The starting design is an antibody Fv modelled against a bacterial ferredoxin, with its heavy chain mostly on the target's loops and its light chain on the neighbouring helices.

Target sequence: MISINNQCIGCGMCQSIIDTVFKVEGIPAKVIRQPKTPEEEKLCEQAIESCPTHAILNDANMKMAA

Starting design: VH: QVKLVESGGGVVQPGRSLRLSCEASGFTYSLDITHWVRQAPGKGLEWVAVIYHNGDVTYYADSVKGRFTISRDNSKNTVFMQMDSLRAEDTAVYYCHRQPGPYQPGIHYWGQGTLVTVSS VL: DIQMTQSPSTLSASVGDRVTITCRASQFIYNILAWYQQKPGKAPKLLIYKASNLASGVPSRFSGSGSETHFTLTISSLQPDDVATYYCQEELGIKPTFGQGTKVEIK

Modelled complex:
Amino acid sequence: MISINNQCIGCGMCQSIIDTVFKVEGIPAKVIRQPKTPEEEKLCEQAIESCPTHAILNDANMKMAA
Amino acid sequence: QVKLVESGGGVVQPGRSLRLSCEASGFTYSLDITHWVRQAPGKGLEWVAVIYHNGDVTYYADSVKGRFTISRDNSKNTVFMQMDSLRAEDTAVYYCHRQPGPYQPGIHYWGQGTLVTVSS
Amino acid sequence: DIQMTQSPSTLSASVGDRVTITCRASQFIYNILAWYQQKPGKAPKLLIYKASNLASGVPSRFSGSGSETHFTLTISSLQPDDVATYYCQEELGIKPTFGQGTKVEIK
Repeated sequence: MISINNQCIGCGMCQSIIDTVFKVEGIPAKVIRQPKTPEEEKLCEQAIESCPTHAILNDANMKMAA
Repeated sequence: QVKLVESGGGVVQPGRSLRLSCEASGFTYSLDITHWVRQAPGKGLEWVAVIYHNGDVTYYADSVKGRFTISRDNSKNTVFMQMDSLRAEDTAVYYCHRQPGPYQPGIHYWGQGTLVTVSS
Repeated sequence: DIQMTQSPSTLSASVGDRVTITCRASQFIYNILAWYQQKPGKAPKLLIYKASNLASGVPSRFSGSGSETHFTLTISSLQPDDVATYYCQEELGIKPTFGQGTKVEIK
């Protein structure tokens, strides 16, 4: 599950990568829908990598960090 | 009408310092993203550094990391770049490149550049 | 880091010719690529954003195409005002990278 924490600074890179999932209407940005296809999941992973504050999280990845 | 004006360029010897300024006017952006991009004489464009609106998030090209520091004063709508330990290969025109926040890929602002020459 | 490779380095063509410049990315960058025009002594000017969208005020003879890793800038009928150096730039990474540039000349 994709989420955004309070480290987000509202830069809008994630929205420019995939605007069906991310929307900037303030700070932090919002996840307006979860990815539904493998392509959308891939774009969300790219948004995670491209986030300048690393504010975008994927719960599946968090379990592997423990 | 949005304008970006760079200043602070000049001729200096290797190992010296310069401070560049990029002053913006006509902006109402609160979440802007500002880059420095340089161009050595007769060469291509090279990205140098970025600063985000909050002033704490910055990134640098490997070629300048540890020597250059980007900063901003939002009360003056100005972005700075402190350039220490200058080398001959830093000789270039330095452009200020600003993007609105949230990022809009079709909207780019450029200054006209300021020349930095590093020579003995 | 993403590397951008432009070709050709220099292109000489006649007025009215169709001109094509290519740009390749070392990684998948989707459609997140810009094209710039730069004339001597001037700042770069945005021509194309997101691979295929024409920037405001840019003549319709310019077009962009491509996605993923292979991109093309096309000038459908070269004009004297188009003599310039053209750069691609990926906008996906935190550290955006430019291509080496393509100098377009009229013979």

Every structure here is computed rather than measured, as is every verdict on whether a swap helps binding. Binder residues carry H: or L: for the heavy or light chain, target residues have no prefix, and numbering is sequential along each chain.

In CDR-H2, H:Tyr52 lies against Ile9, Cys11 and Pro52, while H:His53 hydrogen-bonds to the Ile9 backbone. CDR-H3 reaches Cys11 and the helix just after it. On the light side, L:Lys50 bonds to the Ser16 backbone and L:Leu92 rests on Ile17 and Gln46. Each design builds on the running best, initially this one.

The first design is H:Leu31Met, in CDR-H1, where the leucine touches Ile27. Introducing it leaves predicted affinity about unchanged. Methionine keeps Ile27 and also reaches Gly10, so one flexible hydrophobic side chain seems to stand in for another. Leucine stays.

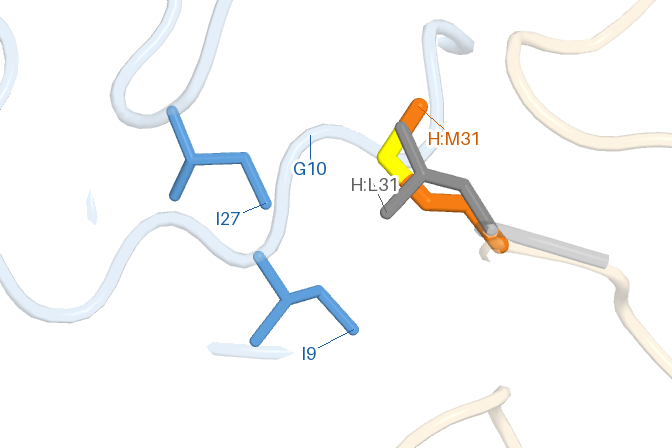
H:Leu31Met near Ile9, Gly10 and Ile27, with the old side chain gray, the new one orange and target residues blue. Here and below, any dashes link polar atoms that lie close in one sampled model; the text goes by what most predictions agree on, which may be fewer bonds.

H:Val57Ile enlarges a CDR-H2 residue that sits against Pro52 and Thr53. According to the prediction, this variant binds worse than the running best. It has no reliable pose, so its contacts cannot be read, but there may be little room for even an extra methyl group. Valine stays.

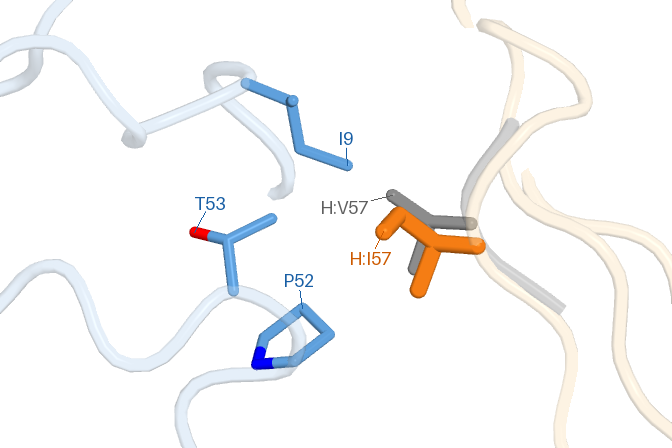
H:Val57Ile with Ile9, Pro52 and Thr53.

Nearby, H:Tyr59Val replaces a tyrosine that lies on Pro52 and hydrogen-bonds to its backbone. The expected effect on affinity is detrimental. The pose is uncertain, but valine has neither a ring to lay against proline nor a hydroxyl to bond with, which could account for the loss. Tyrosine is kept.

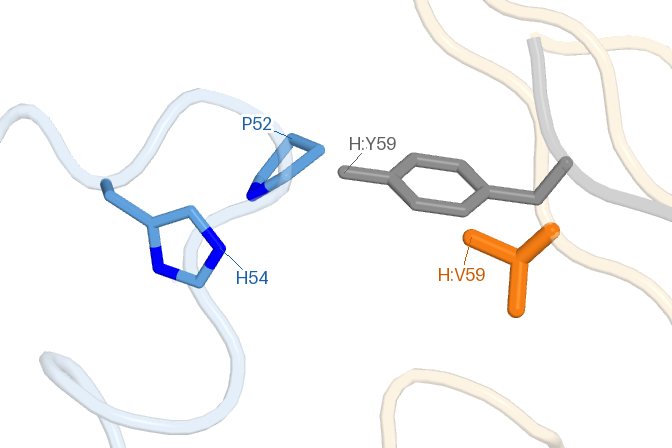
H:Tyr59Val with Pro52 and His54.

In CDR-H3, H:Pro102Phe changes a residue that touches Val24. The swap may make the binder more potent than the running best. Phenylalanine covers Cys11, Gly12 and Met13 and takes over a backbone-to-backbone hydrogen bond with Cys11 from H:Tyr103, which leaves Met13 and Ser16 for Val24. Unlike proline, it has a backbone NH, and its flat ring probably suits the surface that glycine leaves open. The swap is carried forward.

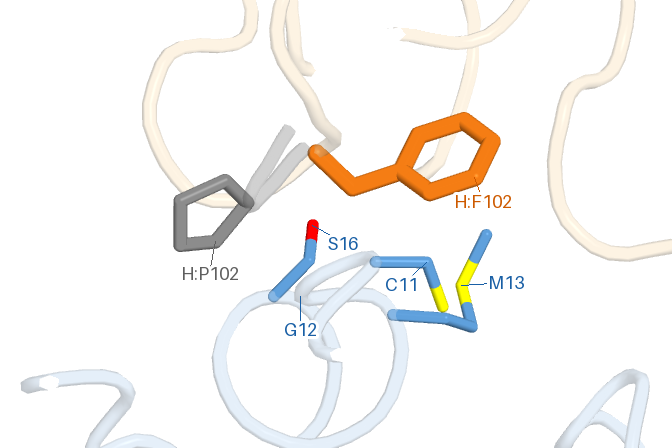
H:Pro102Phe with Cys11, Gly12, Met13 and Ser16, the old binder laid onto the new pose.

H:Gln99His alters a CDR-H3 residue with no steady hold on the target. With this variant, binding is expected to increase relative to the running best. Histidine makes no lasting contact either, though L:Ile32 now meets Met13 and Ile17, and H:Tyr52 loses Cys11. The contacts do not explain the gain, which may come through loop shape. Histidine is adopted.

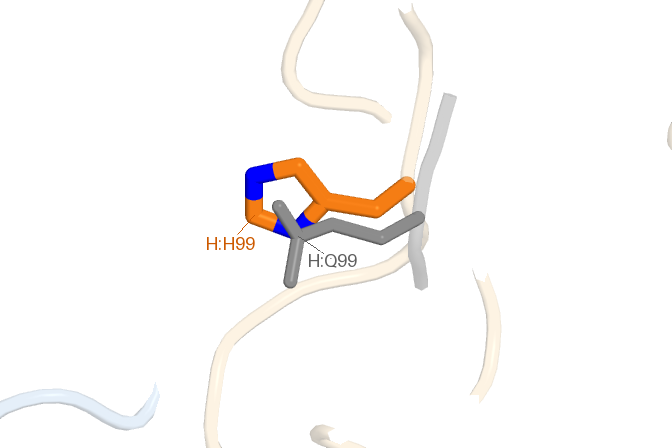
H:Gln99His, with no target residue close enough to draw.

The next design is L:Tyr30Ser/L:Ile94Lys. The CDR-L1 tyrosine lies on Leu43 and Gln46, while the CDR-L3 isoleucine by now only grazes Glu49 through Pro52. The interface after these swaps is plausibly more stable. Serine makes no steady contact, but L:Phe28 picks up Gln46. Lysine rests on Pro52 and hydrogen-bonds to His54 and the Glu49 backbone, while H:Val57 and H:Tyr59 lose their packing on Pro52. A long side chain with a polar tip seems suited to this helix end, although the design cannot separate the two swaps. Both are carried forward.

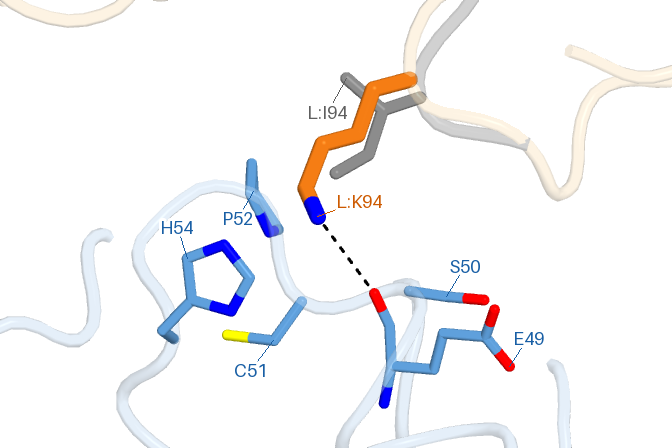
L:Ile94Lys with Glu49, Ser50, Cys51, Pro52 and His54.

H:Leu31Ser/H:Ile33Ala shrinks two CDR-H1 residues, the leucine now resting on Gly10 and the isoleucine brushing Cys11. Introducing the pair sharply decreases predicted affinity. Serine only skims Gly10 and alanine has no steady contact. H:Asn54 gains a bond to the Ile9 backbone, but H:His53 stops packing on Ile9. The lost hydrophobic bulk may have supported the neighbouring loops, though either swap could be responsible. Neither is kept.

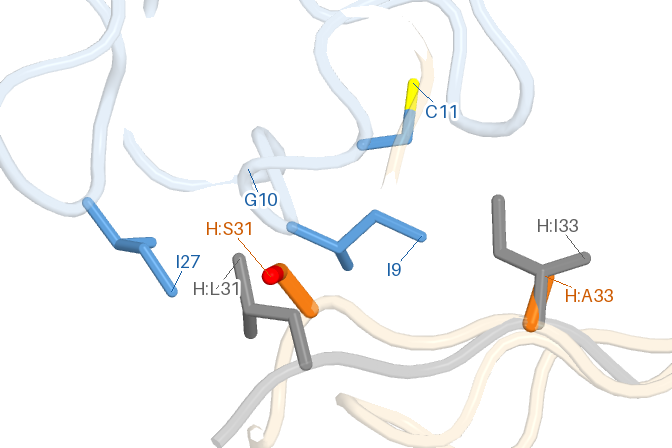
H:Leu31Ser/H:Ile33Ala with Ile9, Gly10, Cys11 and Ile27.

Back in CDR-H3, H:Gly101Leu/H:Phe102Tyr changes a glycine that grazes Cys11 and the phenylalanine covering Cys11 through Met13. The variant is predicted to bind better than the running best. Tyrosine preserves the phenylalanine's contacts, including the backbone bond, and leucine only brushes Gly10 and Cys11. In CDR-H2, H:His53 gains Cys11, H:Asn54 gains Ile9 and H:Tyr59 regains Pro52, while L:Leu92 and L:Lys94 give up some packing. The heavy chain may be seating more snugly, but neither swap can be credited alone. Both go forward.

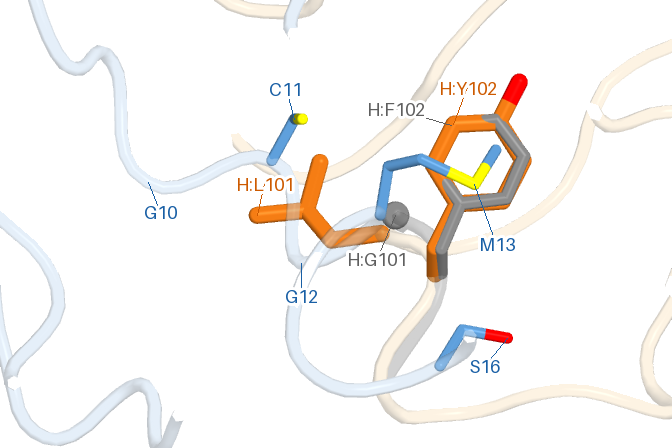
H:Gly101Leu/H:Phe102Tyr with Gly10, Cys11, Gly12, Met13 and Ser16.

L:Ile32Phe/L:Lys94Ile replaces a CDR-L1 isoleucine that lightly touches Ser16 and Ile17, and the lysine bonded to His54. The expected effect on affinity is strongly detrimental. Phenylalanine lies against Met13, Ser16 and Ile17, and the new isoleucine against Ser50, Cys51 and Pro52. However, the His54 bond is gone, as is the bond from H:His53 to Ile9. The added packing apparently cannot make up for these polar anchors, and the pair is dropped.

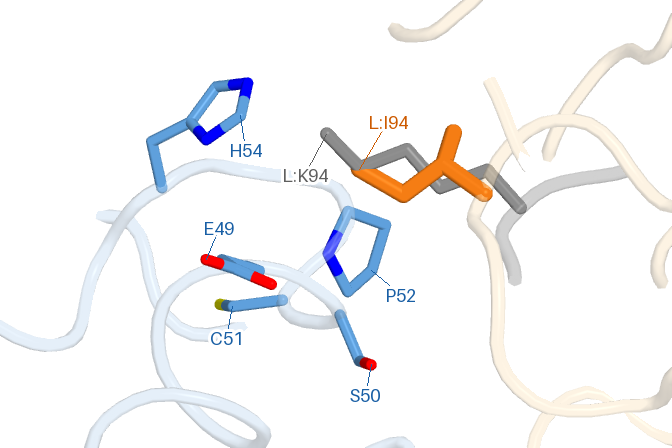
L:Lys94Ile with Glu49, Ser50, Cys51, Pro52 and His54.

H:Ile33Trp/H:Val57Phe puts aromatic rings in place of an isoleucine with no steady target contact and a valine now touching Ile9. This may render the binder far less potent than the running best. No dependable pose emerges. Crowding would fit the earlier result with isoleucine at H:57, but the tryptophan could equally be the cause. Both swaps are discarded.

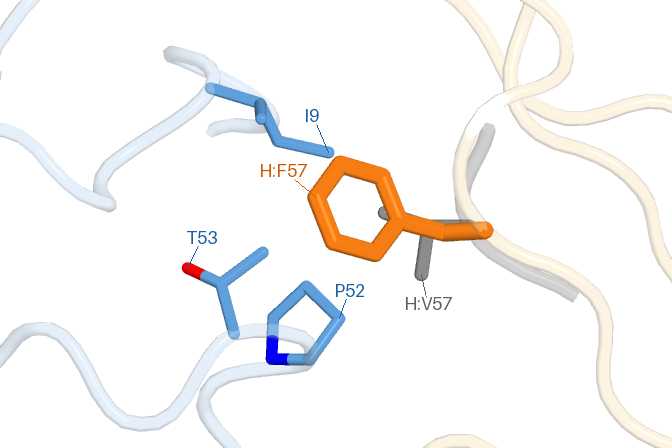
H:Ile33Trp/H:Val57Phe at the H:57 site with Ile9, Pro52 and Thr53, the variant laid onto the earlier design's pose.

L:Lys94Ile now appears alone, again replacing the lysine bonded to His54. Binding is expected to fall far below that of the running best. Isoleucine touches Pro52 but cannot hydrogen-bond through its side chain, and once more H:His53 loses its Ile9 bond and both it and H:Tyr52 lose Cys11. This swap is therefore enough for a large predicted loss without L:Ile32Phe, whose own effect remains unknown. Lysine probably helps set the position of the whole Fv, and it stays.

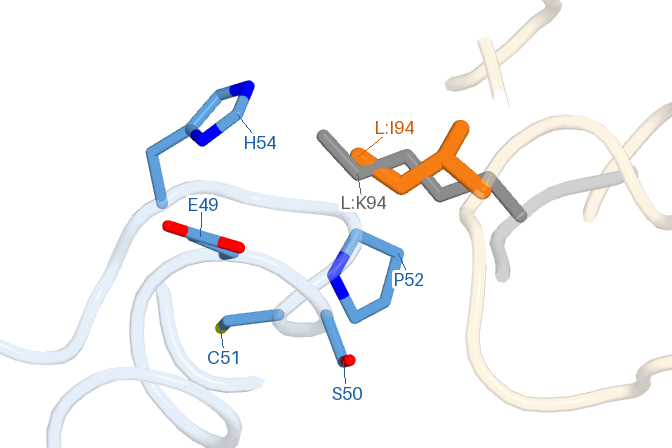
L:Lys94Ile on its own, with Glu49, Ser50, Cys51, Pro52 and His54.

H:Ile107Pro changes a residue late in CDR-H3 that has no steady contact with the target. The resulting interface is plausibly more stable than the running best's. Proline also stays clear of the target. L:Leu92 regains Gln46 but loses its backbone's bond to Ser50, and H:Asn54 leaves Ile9. These trades offer no clear explanation, though proline may stiffen the loop in a useful shape. It joins the running best.

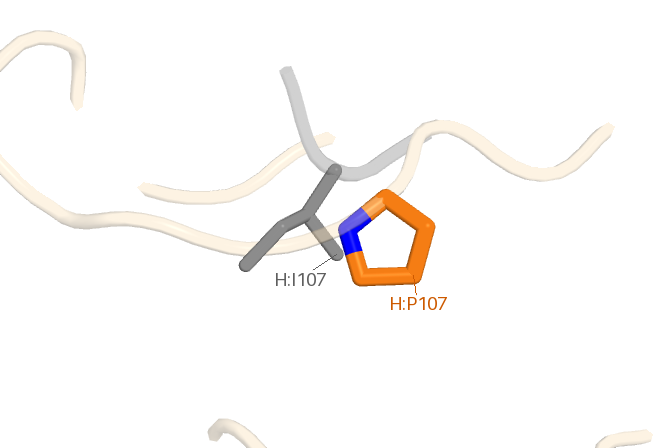
H:Ile107Pro, with no target residue near enough to draw.

H:Tyr103Arg replaces the CDR-H3 ring that now spreads over Cys11, Gly12, Gln15 and Val24. Introducing it greatly decreases predicted affinity. Arginine keeps Val24, and its backbone bonds to Cys11 and Gln15, but the rest of the packing is lost. Backbone bonds appear to be a poor substitute for the ring's broad face. Tyrosine stays.

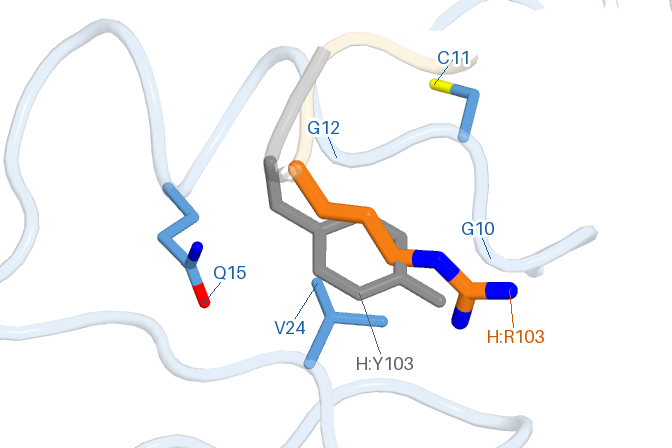
H:Tyr103Arg with Gly10, Cys11, Gly12, Gln15 and Val24.

H:Tyr103Glu puts a negative charge in place of the same ring on Cys11, Gly12, Gln15 and Val24. According to the prediction, it binds far worse than the running best. Glutamate lies against Gln15 and Ser16 and hydrogen-bonds to Ser16, abandoning the other partners. Since either charge is costly, the missing ring is a likelier cause than the sign of the charge. The swap is dropped.

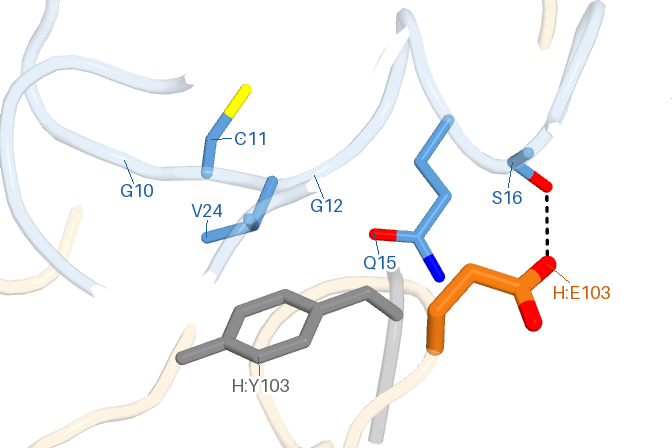
H:Tyr103Glu with Gly10, Cys11, Gly12, Gln15, Ser16 and Val24.

H:Tyr103Lys offers that same patch a slender, positively charged side chain in place of the tyrosine. The expected effect on affinity is detrimental, though less severely. Lysine touches Val24 and bonds to Gln15 through its backbone, but does not cover Cys11 or Gly12, again suggesting that the ring matters. The contacts do not show why it costs less than arginine. Tyrosine is retained.

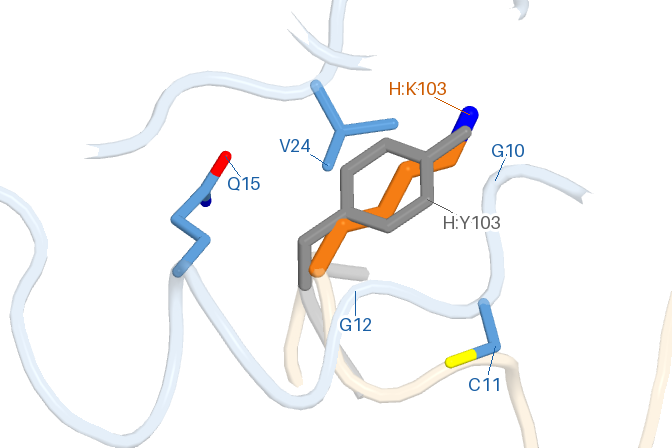
H:Tyr103Lys with Gly10, Cys11, Gly12, Gln15 and Val24.

The best design overall carries H:Gln99His/H:Gly101Leu/H:Pro102Tyr/H:Ile107Pro/L:Tyr30Ser/L:Ile94Lys. It is predicted to bind far better than the start, with a confidently modelled interface.

Final design: VH: QVKLVESGGGVVQPGRSLRLSCEASGFTYSLDITHWVRQAPGKGLEWVAVIYHNGDVTYYADSVKGRFTISRDNSKNTVFMQMDSLRAEDTAVYYCHRHPLYYQPGPHYWGQGTLVTVSS VL: DIQMTQSPSTLSASVGDRVTITCRASQFISNILAWYQQKPGKAPKLLIYKASNLASGVPSRFSGSGSETHFTLTISSLQPDDVATYYCQEELGKKPTFGQGTKVEIK

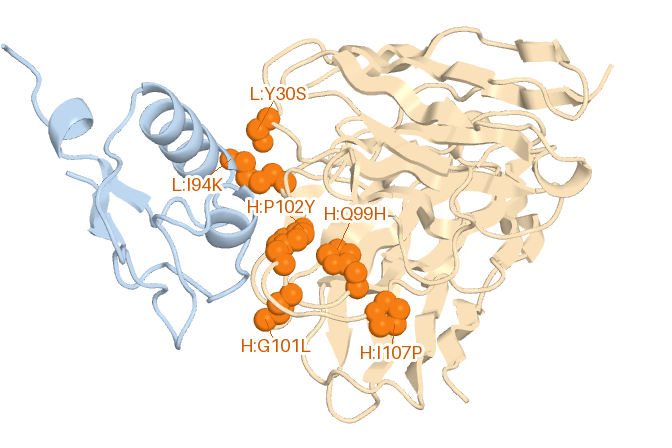
The final complex, with the target pale blue, the binder pale orange and side chains that differ from the start as orange spheres.

Against this ferredoxin, the predictions favor aromatic rings at H:102 and H:103, together covering Cys11, Gly12, Met13, Gln15 and Val24, with H:102 bonding backbone to backbone with Cys11. Around Ile9 and Pro52 they favor a compact valine at H:57 and a tyrosine at H:59, alongside the unchanged H:Tyr52 and H:His53. At L:94 they favor lysine, long and polar enough to reach His54 and the Glu49 backbone. Along the helices, the final model has L:Phe28 on Lys42, Leu43 and Gln46, L:Ser30 bonded to Gln46, L:Ile32 and L:Leu92 on Ile17, and L:Lys50 bonded to the Ser16 backbone. Away from direct contact, histidine at H:99 and proline at H:107 are preferred, perhaps for shaping CDR-H3.

The predictions argue against charged residues at H:103, isoleucine at L:94, more bulk at H:57, trading H:Tyr59 for valine, and shrinking H:31 and H:33 together. They also caution against trusting a new contact for its own sake, since several designs gain one while losing a ring or polar anchor that appears to matter more.